# Fitting an antibody Fv to a bacterial DUF4287 protein

The most distinctive residue of this site is the target's N-terminal methionine, a flexible, greasy side chain at the very tip of the chain. The target is a bacterial DUF4287 domain-containing protein, and the rest of the site is mostly helical, with aromatic residues, histidines and lysines.

Target sequence: MSFQAYLDNVETKTGQSAEQLKAAAIDKGLADGSGLAPGVKATAIVDWLKRDFDLGHGHAMSIVAYIKGKRS

Starting Fv: VH: QITLKESGPTLVKPTQTLTLTCSFSGFSLDDDDVSVGWIRQPPGKALEWLALIFLGYSGAHTTSLKTRLTISKDTSKNQVVLTMTNMDPVDTATYYCARSIFFEESMDDAFDIWGQGTTVTVSS VL: ELVLTQPPSVSAAPGQKVTISCSGSSSIMRILGISWYQQLPGTAPKLLIYDNNKRESGIPDRFSGSKSGTSATLGITGLQTGDEADYYCGTEEPERDIHVFGGGTELTVL

The predicted pose of the binder on its target:
């Protein structure tokens, strides 16, 4: 599935854009504007997204990639 | 060099619990974008996905397999363990563990490195 | 849930081209990345293609993949006797958090 298709599905499923989810990750200390927070693993973000937003693995990984700076 | 190897009993009786261990080297489950999954193949039949550790637990397409499977990891030992309850002769298969890698450029998962497989027979 | 259907068998002569199809039961396949695996006799599967058309490292360019609509295709040119194997398509179904495989295709090189 394309990166943009994952992000579109995330917004449809959660009502949150990737930017809003990145902001939420920063508020929780999982990220800092340049990527994952020091010592934070991708799996911690995936687990948070699955628990709080009911996202599947691929959708959660698309947000991890977005936080790391991927846009296309 | 990345390798995975399955270990466990090769013969189990109906109703028993099967426990299989995947021991791997050359990567860590702490690495981003990698995971380990289990796939089985009955003799002469197609591949059937069983579970992936990133998902915690996930069975095949049937409810009965999902309730019979547990997958766990020991990152310090580079091991992933599959437990399958209430074994039946139809569960006779070769069981593979394989690395799942997330390709960031394409946003896709695929099983890029496989173990050699271990054959499990379920018989009285 | 998505079902991937492959022909049970295909055959062609050495040096020829063959294609192996993988048809999805659902329109969601249009947006999924399809992978292809080769399983030589008595061995574990080996990844050939991911994301519809991207070759894994070390795979020769006579192996190619494509997808149109709900059908994916593996192409093999310059067939060799060493290409005799079972071939599987596969994908993740994101809505169900599962992986699925096709039923497999036995390639015979005559």
């Amino acid at each position: 599935m394309s990166f943009q298709a994952y992000l579109d599905n995330v917004e449809t499923k959660t009502g949150q854009s990737a930017e809003q989810l990145k902001a939420a990750a920063i508020d929780k200390g999982l990220a800092d504007g340049s990527g994952l927070a020091p010592g934070v693993k991708a799996t911690a973000i995936v687990d948070w997204l699955k628990r709080d937003f009911d996202l599947g693995h691929g959708h959660a990984m698309s947000i991890v990639a977005y936080i790391k700076g991927k846009r296309s | 060099q990345i390798t995975l190897k399955e270990s466990g009993p090769t013969l189990v009786k109906p109703t028993q619990t099967l426990t299989l261990t995947c021991s791997f080297s050359g990567f860590s489950l702490d690495d981003d974008d990698v995971s380990v999954g289990w796939i089985r193949q009955p003799p002469g039949k197609a591949l059937e996905w069983l579970a992936l550790i990133f998902l915690g637990y996930s069975g095949a397409h049937t409810t009965s397999l999902k309730t019979r499977l547990t997958i766990s990891k020991d990152t310090s030992k580079n091991q992933v363990v599959l437990t399958m309850t209430n074994m039946d002769p139809v569960d006779t298969a070769t069981y593979y563990c394989a690395r799942s890698i997330f390709f960031e450029e394409s946003m896709d998962d695929a099983f890029d490195i496989w173990g050699q497989g271990t054959t499990v027979t379920v018989s009285s | 849930e998505l079902v991937l259907t492959q022909p049970p068998s295909v055959s062609a002569a050495p040096g020829q081209k063959v294609t192996i199809s993988c048809s999805g039961s659902s329109s969601i396949m249009r947006i999924l990345g399809i992978s292809w695996y080769q399983q030589l006799p008595g061995t574990a599967p080996k990844l050939l293609i991911y994301d519809n058309n991207k070759r894994e490292s070390g795979i020769p360019d006579r192996f190619s993949g494509s997808k149109s609509g709900t059908s994916a295709t593996l192409g093999i040119t310059g067939l060799q006797t060493g290409d005799e194997a079972d071939y599987y398509c596969g994908t993740e179904e994101p809505e169900r958090d599962i992986h699925v495989f096709g039923g497999g295709t036995e390639l015979t090189v005559l």

Every structure and outcome here comes from a model's prediction, not from an experiment. Numbering runs sequentially along each chain, and binder residues are marked heavy or light.

## 1. Light I to V at position 31

Light I31, in CDR-L1, rests against target M1 and shares a backbone hydrogen bond with it. Valine here is probably a neutral change for predicted binding, so the starting design remains the current lead. Both contacts survive, suggesting that isoleucine's extra carbon adds little.

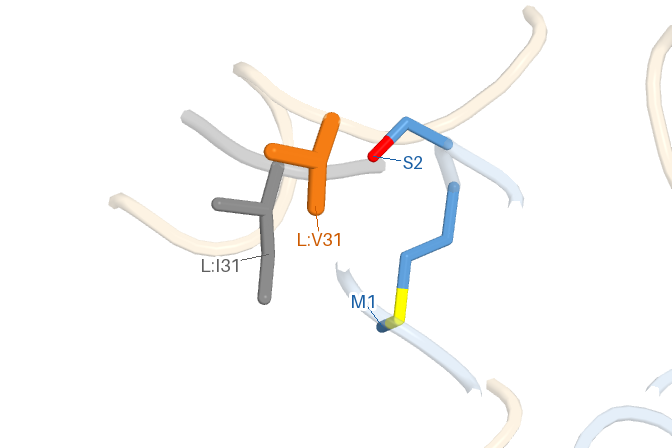
Light I to V at position 31 beside target M1 and S2, with the old side chain gray, the new one orange and target residues blue. Throughout, dashed lines are the polar contacts of just the one model drawn; the description keeps to bonds found in a majority of the models.

## 2. Light E to Q at position 95

Light E95, in CDR-L3, forms a salt bridge with target K13. With glutamine, the modelled association seems to deteriorate, and glutamate stays. The mutant cannot be placed reliably on the target. Glutamine is about the same size but neutral, so the lost charge is the likely cause.

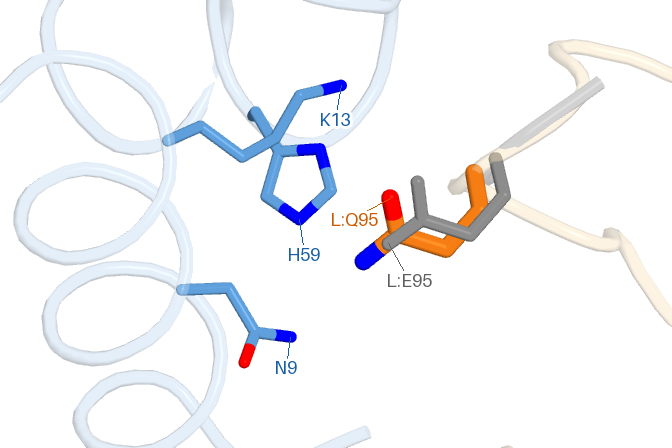
Light E to Q at position 95, with target N9, K13 and H59.

## 3. Heavy E to K at position 104

Heavy E104, in CDR-H3, pairs with target K68. Should the binder carry lysine here, its affinity is expected to fall, so the swap is dropped. No trustworthy pose emerges, but a positive charge would plausibly be repelled by target K68 and K70.

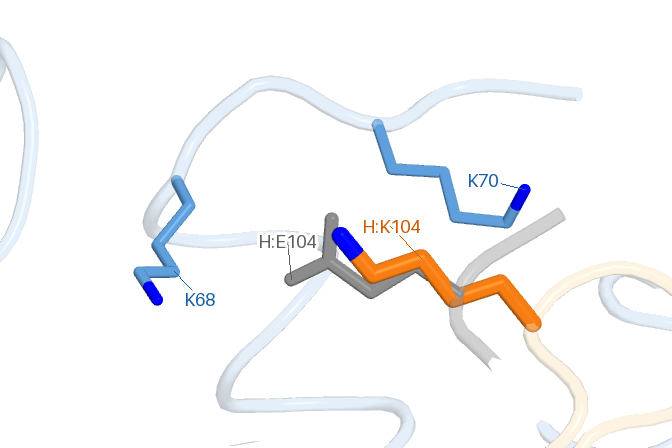
Heavy E to K at position 104, with target K68 and K70.

## 4. Light E to T at position 95

Threonine now replaces light E95, the partner of target K13. This mutant is predicted to bind less strongly than the current lead and is set aside. Its docking is uncertain too. Two differently shaped neutral residues have now lost ground, which points to a need for the negative charge.

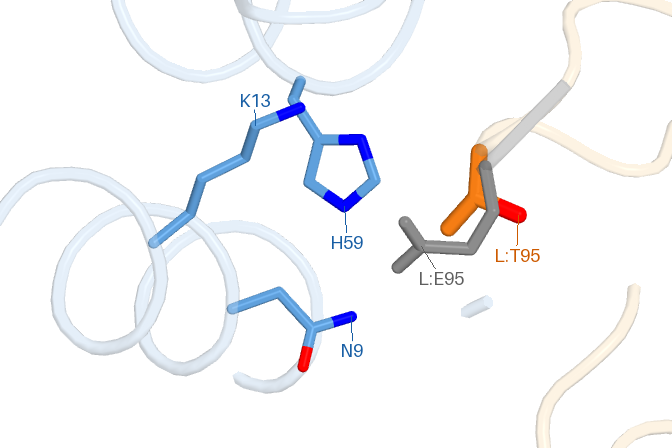
Light E to T at position 95, with target N9, K13 and H59.

## 5. Heavy M to F at position 107, heavy D to E at position 108, light G to Y at position 33

Heavy M107 sits among target F3, Y6, S62, A65 and K70. Heavy D108 has no consistent partner, and light G33 only grazes target M1. The prediction for the trio is an improvement, making it the current lead.

Heavy F107 keeps the old contacts and adds target M61, while light Y33 lies against target M1 and heavy E108 brushes it. Elsewhere, heavy S106 gains a backbone hydrogen bond with target M1, heavy Y57 meets target G56, and heavy E104 loses its salt bridge. Better enclosure of the N-terminus may help, but no single swap can take the credit.

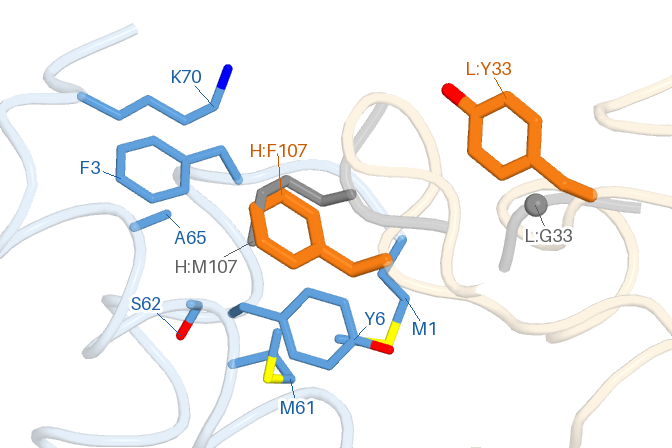
Heavy M to F at position 107 and light G to Y at position 33, with target M1, F3, Y6, M61, S62, A65 and K70.

## 6. Heavy F to Y at position 54

Heavy F54, in CDR-H2, leans on target H57 and M61. The computed verdict on tyrosine is probably no change, and phenylalanine stays. The new ring keeps target H57 but leaves M61, and heavy Y57 comes away from target G56 and H57. Those lost contacts appear to matter little here.

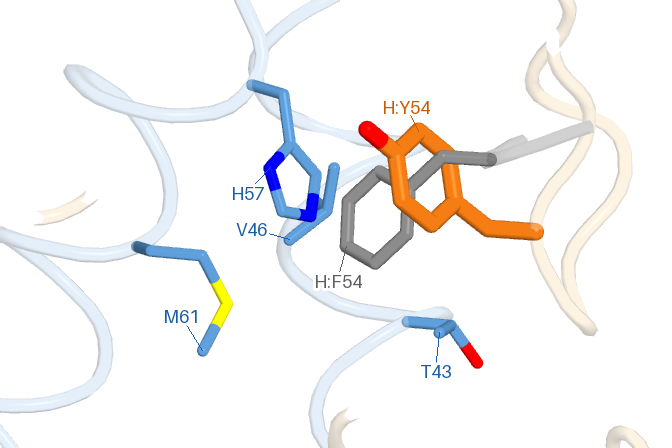
Heavy F to Y at position 54, with target T43, V46, H57 and M61.

## 7. Light E to D at position 95

This swap shortens the acid facing target K13 by one carbon. With aspartate, the modelled association seems to hold, and the current lead keeps glutamate. The salt bridge persists, heavy F54 picks up target T43, and heavy L55 shifts from target T43 to H57. In this background, the interface apparently accommodates the shorter reach.

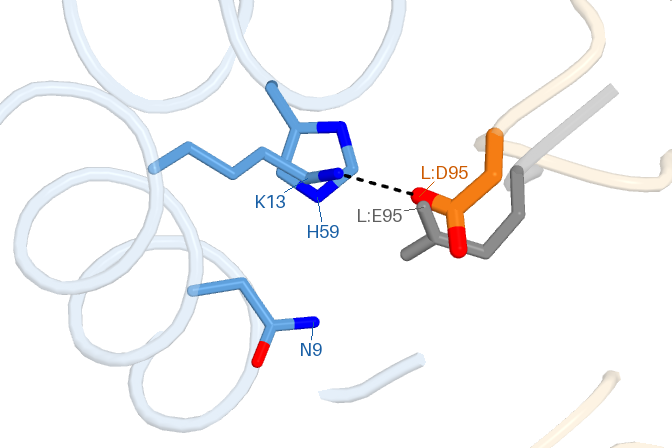
Light E to D at position 95, with target N9, K13 and H59.

## 8. Light I to L at position 31

Light I31 still holds target M1 through packing and a backbone hydrogen bond. Give the binder leucine here and its predicted affinity rises, so the swap is carried forward. Light L31 keeps the packing but loses the hydrogen bond, so the contacts do not explain the gain. Possibly the loop sits more comfortably without the beta branch that isoleucine and valine share.

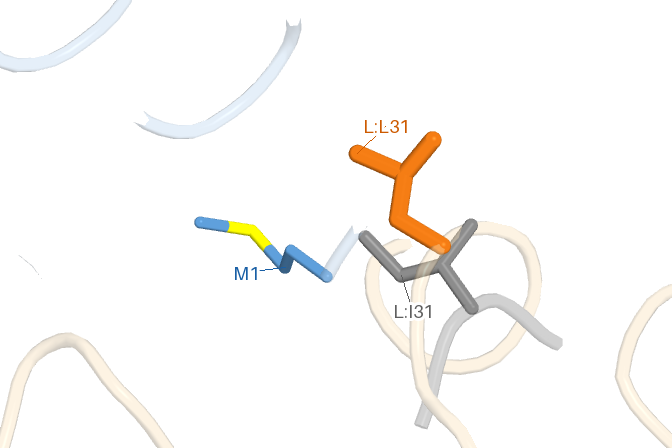
Light I to L at position 31, with target M1.

## 9. Heavy G to S at position 56

Heavy G56, in CDR-H2, makes no lasting contact with the target. The serine mutant is computed to bind less strongly than the current lead, so glycine stays. Serine skims target D47 and heavy F107 gains a backbone hydrogen bond to target Y6, but light D97 loses its contact with target G56 and its hydrogen bond to target H57. That indirect loss may be the cost, or the loop may need glycine's flexibility.

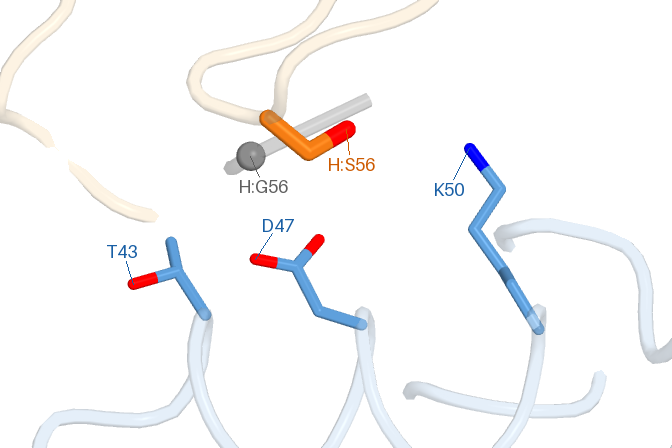
Heavy G to S at position 56, with target T43, D47 and K50.

## 10. Light D to H at position 97

Light D97, in CDR-L3, tucks against target G56 and hydrogen-bonds to the backbone of target H57. In sum, histidine is a large predicted setback and is discarded. The model finds no dependable pose. A small carboxylate is well suited to accepting backbone hydrogen bonds, a job that a bulkier, mostly neutral ring probably cannot do here.

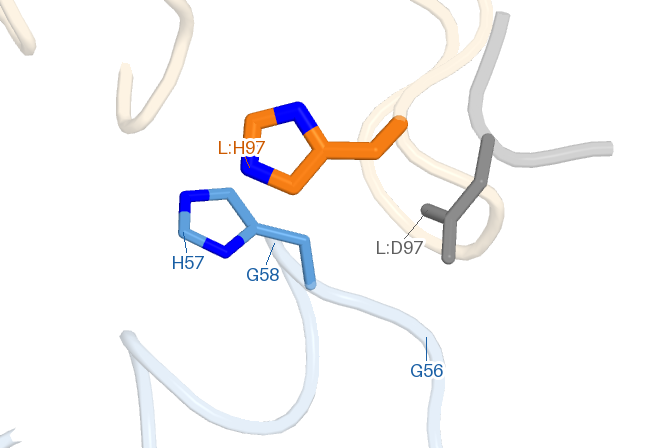
Light D to H at position 97, laid onto the earlier design's pose, with target G56, H57 and G58.

## 11. Heavy F to L at position 107

Heavy F107 touches target F3, Y6, M61, S62, A65 and K70. Leucine probably makes a better binder in the model and joins the current lead.

It gives up target M61 and A65, but contacts appear elsewhere. Heavy E104 makes a backbone hydrogen bond to target K70, light L31 makes one with target S2, and light L32 settles against target M1. The smaller side chain may let the surrounding loops seat more snugly.

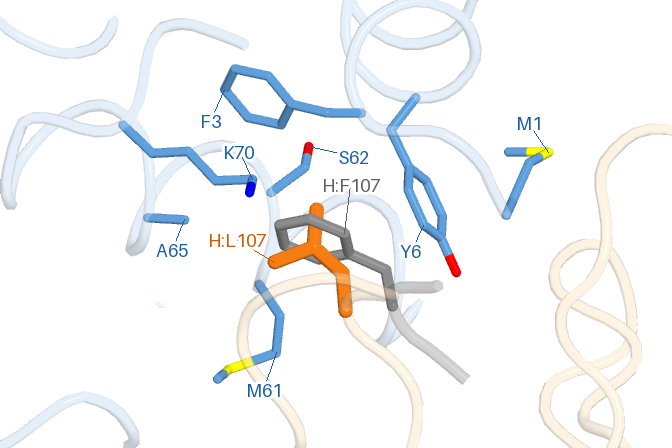
Heavy F to L at position 107, with target M1, F3, Y6, M61, S62, A65 and K70.

## 12. Heavy D to H at position 109

Heavy D109 has only glancing contact with target H57. With histidine, the predicted association seems to improve, and the swap is kept. Its own contact stays marginal, but light D97 gains a hydrogen bond to the backbone of target G58. The benefit may be indirect, with the removal of a nearby negative charge helping light D97 settle.

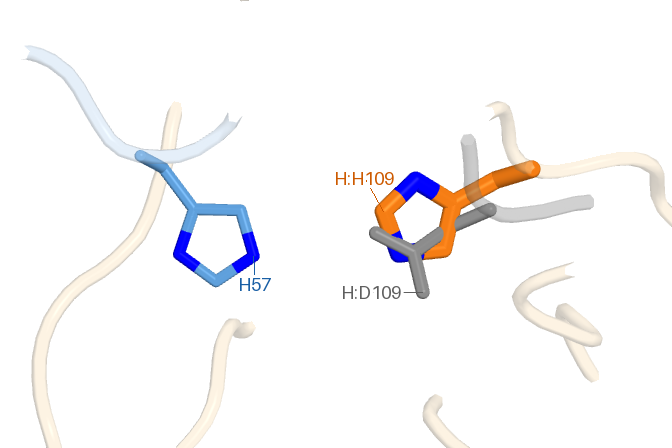
Heavy D to H at position 109, with target H57.

## 13. Heavy Y to N at position 57

In the current lead, heavy Y57 has no stable target contact. Put asparagine there and affinity is expected to fall, so tyrosine stays. Asparagine makes no stable contact either, while heavy L55 gains target T43 and light D97 gains target G56. These contacts leave the decline unexplained, though tyrosine might support the shape of CDR-H2.

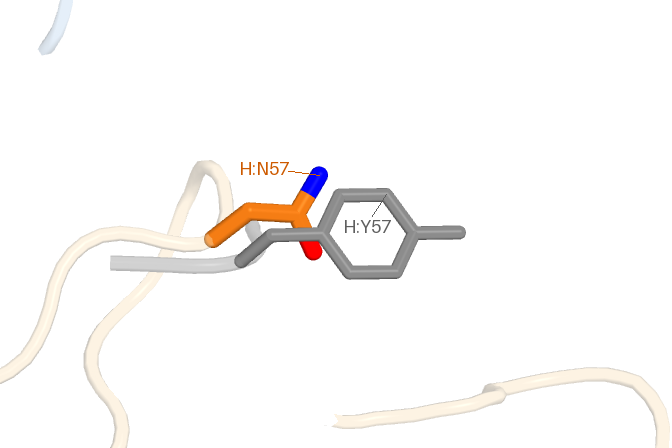
Heavy Y to N at position 57, with no target residue close enough to draw.

## 14. Heavy L to F at position 107

Heavy L107 nestles among target F3, Y6, S62 and K70. With phenylalanine restored, the mutant is predicted to bind less strongly than the current lead, and leucine stays. The ring regains target M61 and A65, but the backbone hydrogen bonds to target K70 and S2 disappear, as does light L32's contact with target M1. This mirrors mutant 11 and supports the idea that bulk here disturbs neighbouring contacts.

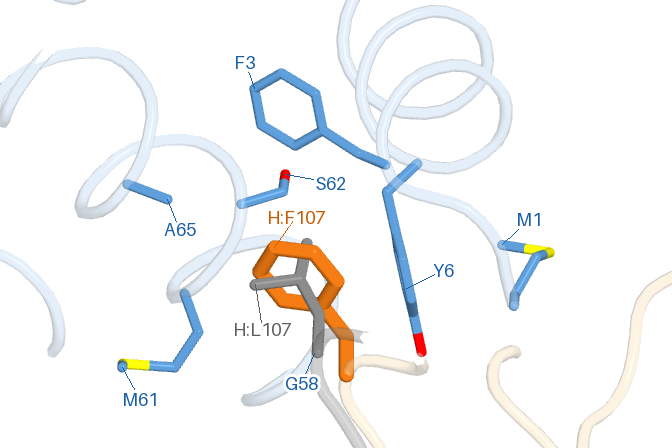
Heavy L to F at position 107, with target M1, F3, Y6, G58, M61, S62 and A65.

## 15. Heavy D to E at position 32, F to Y at position 54 and L to F at position 107

Heavy D32 rests on target A42, heavy F54 on target H57, and heavy L107 on the patch around target F3 and Y6. Together, the swaps amount to a large predicted setback, and none is kept.

Heavy E32 adds a salt bridge with target K68, heavy Y54 retains target H57, and heavy F107 adds target M61, A65 and a backbone hydrogen bond to Y6. Yet the backbone bonds to target K70 and S2 vanish again, and light D97 stops packing against target H57. Phenylalanine probably contributes, given mutant 14, but the further drop cannot be assigned to one swap.

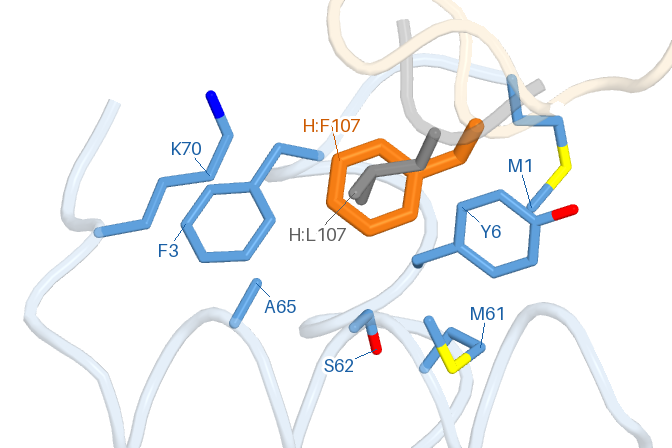
Heavy L to F at position 107, with target M1, F3, Y6, M61, S62, A65 and K70.

## 16. Light E to D at position 95

Light E95 still pairs with target K13, now in a binder changed at light 31, heavy 107 and heavy 109 since mutant 7. By the prediction, aspartate probably makes a far worse binder, so glutamate stays.

The salt bridge survives and light D97 gains target G56, but heavy L107 loses target K70. That hardly accounts for so large a drop. Perhaps this interface has less freedom to adjust to a shorter acid than the earlier one did.

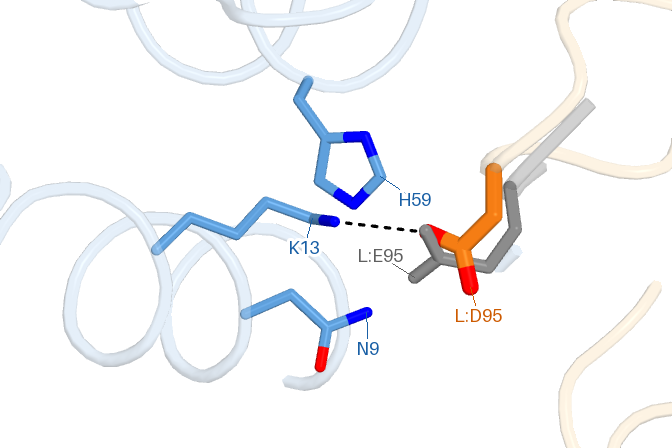
Light E to D at position 95, with target N9, K13 and H59.

## The resulting design and what the target wants

The best design overall is mutant 12, predicted to bind far better than the start. Its net heavy swaps are M to L at position 107, D to E at position 108 and D to H at position 109. Its light swaps are I to L at position 31 and G to Y at position 33.

Final Fv: VH: QITLKESGPTLVKPTQTLTLTCSFSGFSLDDDDVSVGWIRQPPGKALEWLALIFLGYSGAHTTSLKTRLTISKDTSKNQVVLTMTNMDPVDTATYYCARSIFFEESLEHAFDIWGQGTTVTVSS VL: ELVLTQPPSVSAAPGQKVTISCSGSSSIMRLLYISWYQQLPGTAPKLLIYDNNKRESGIPDRFSGSKSGTSATLGITGLQTGDEADYYCGTEEPERDIHVFGGGTELTVL

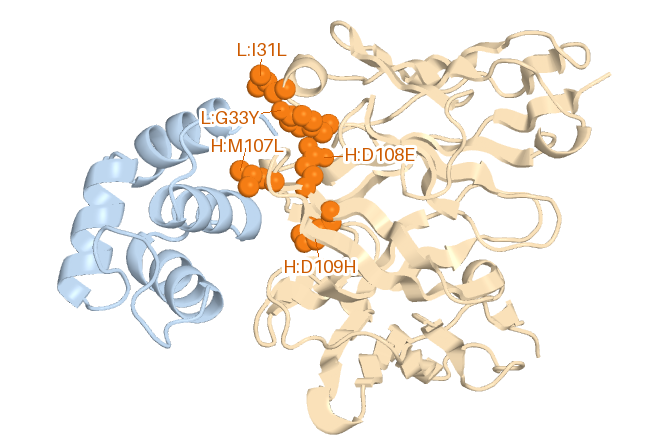
The whole final complex, with the target pale blue, the binder pale orange and side chains that differ from the start as orange spheres.

The final interface is modelled with confidence. The predictions favor a medium-sized hydrophobic residue at heavy 107, with leucine against target F3, Y6, S62 and K70. They also favor a well-wrapped N-terminus: light L32, Y33 and P94 surround target M1, heavy S106 and E108 hydrogen-bond to its backbone, and light L31 engages target S2 and A5. Hydrophobic heavy F54, L55 and F102 cover target H57 and M61.

On the polar side, the predictions favor glutamate at light 95 to reach target K13, aspartate at light 97 for the backbone of target H57 and G58, and histidine over aspartate at heavy 109. They argue against neutralizing or shortening light E95, and against histidine at light 97, lysine at heavy 104 or a return to phenylalanine at heavy 107. Heavy G56 and Y57 look best left alone despite making no steady contact. Extra contacts at one residue do not guarantee better predicted binding, and a swap that is neutral in one background deserves retesting in the next.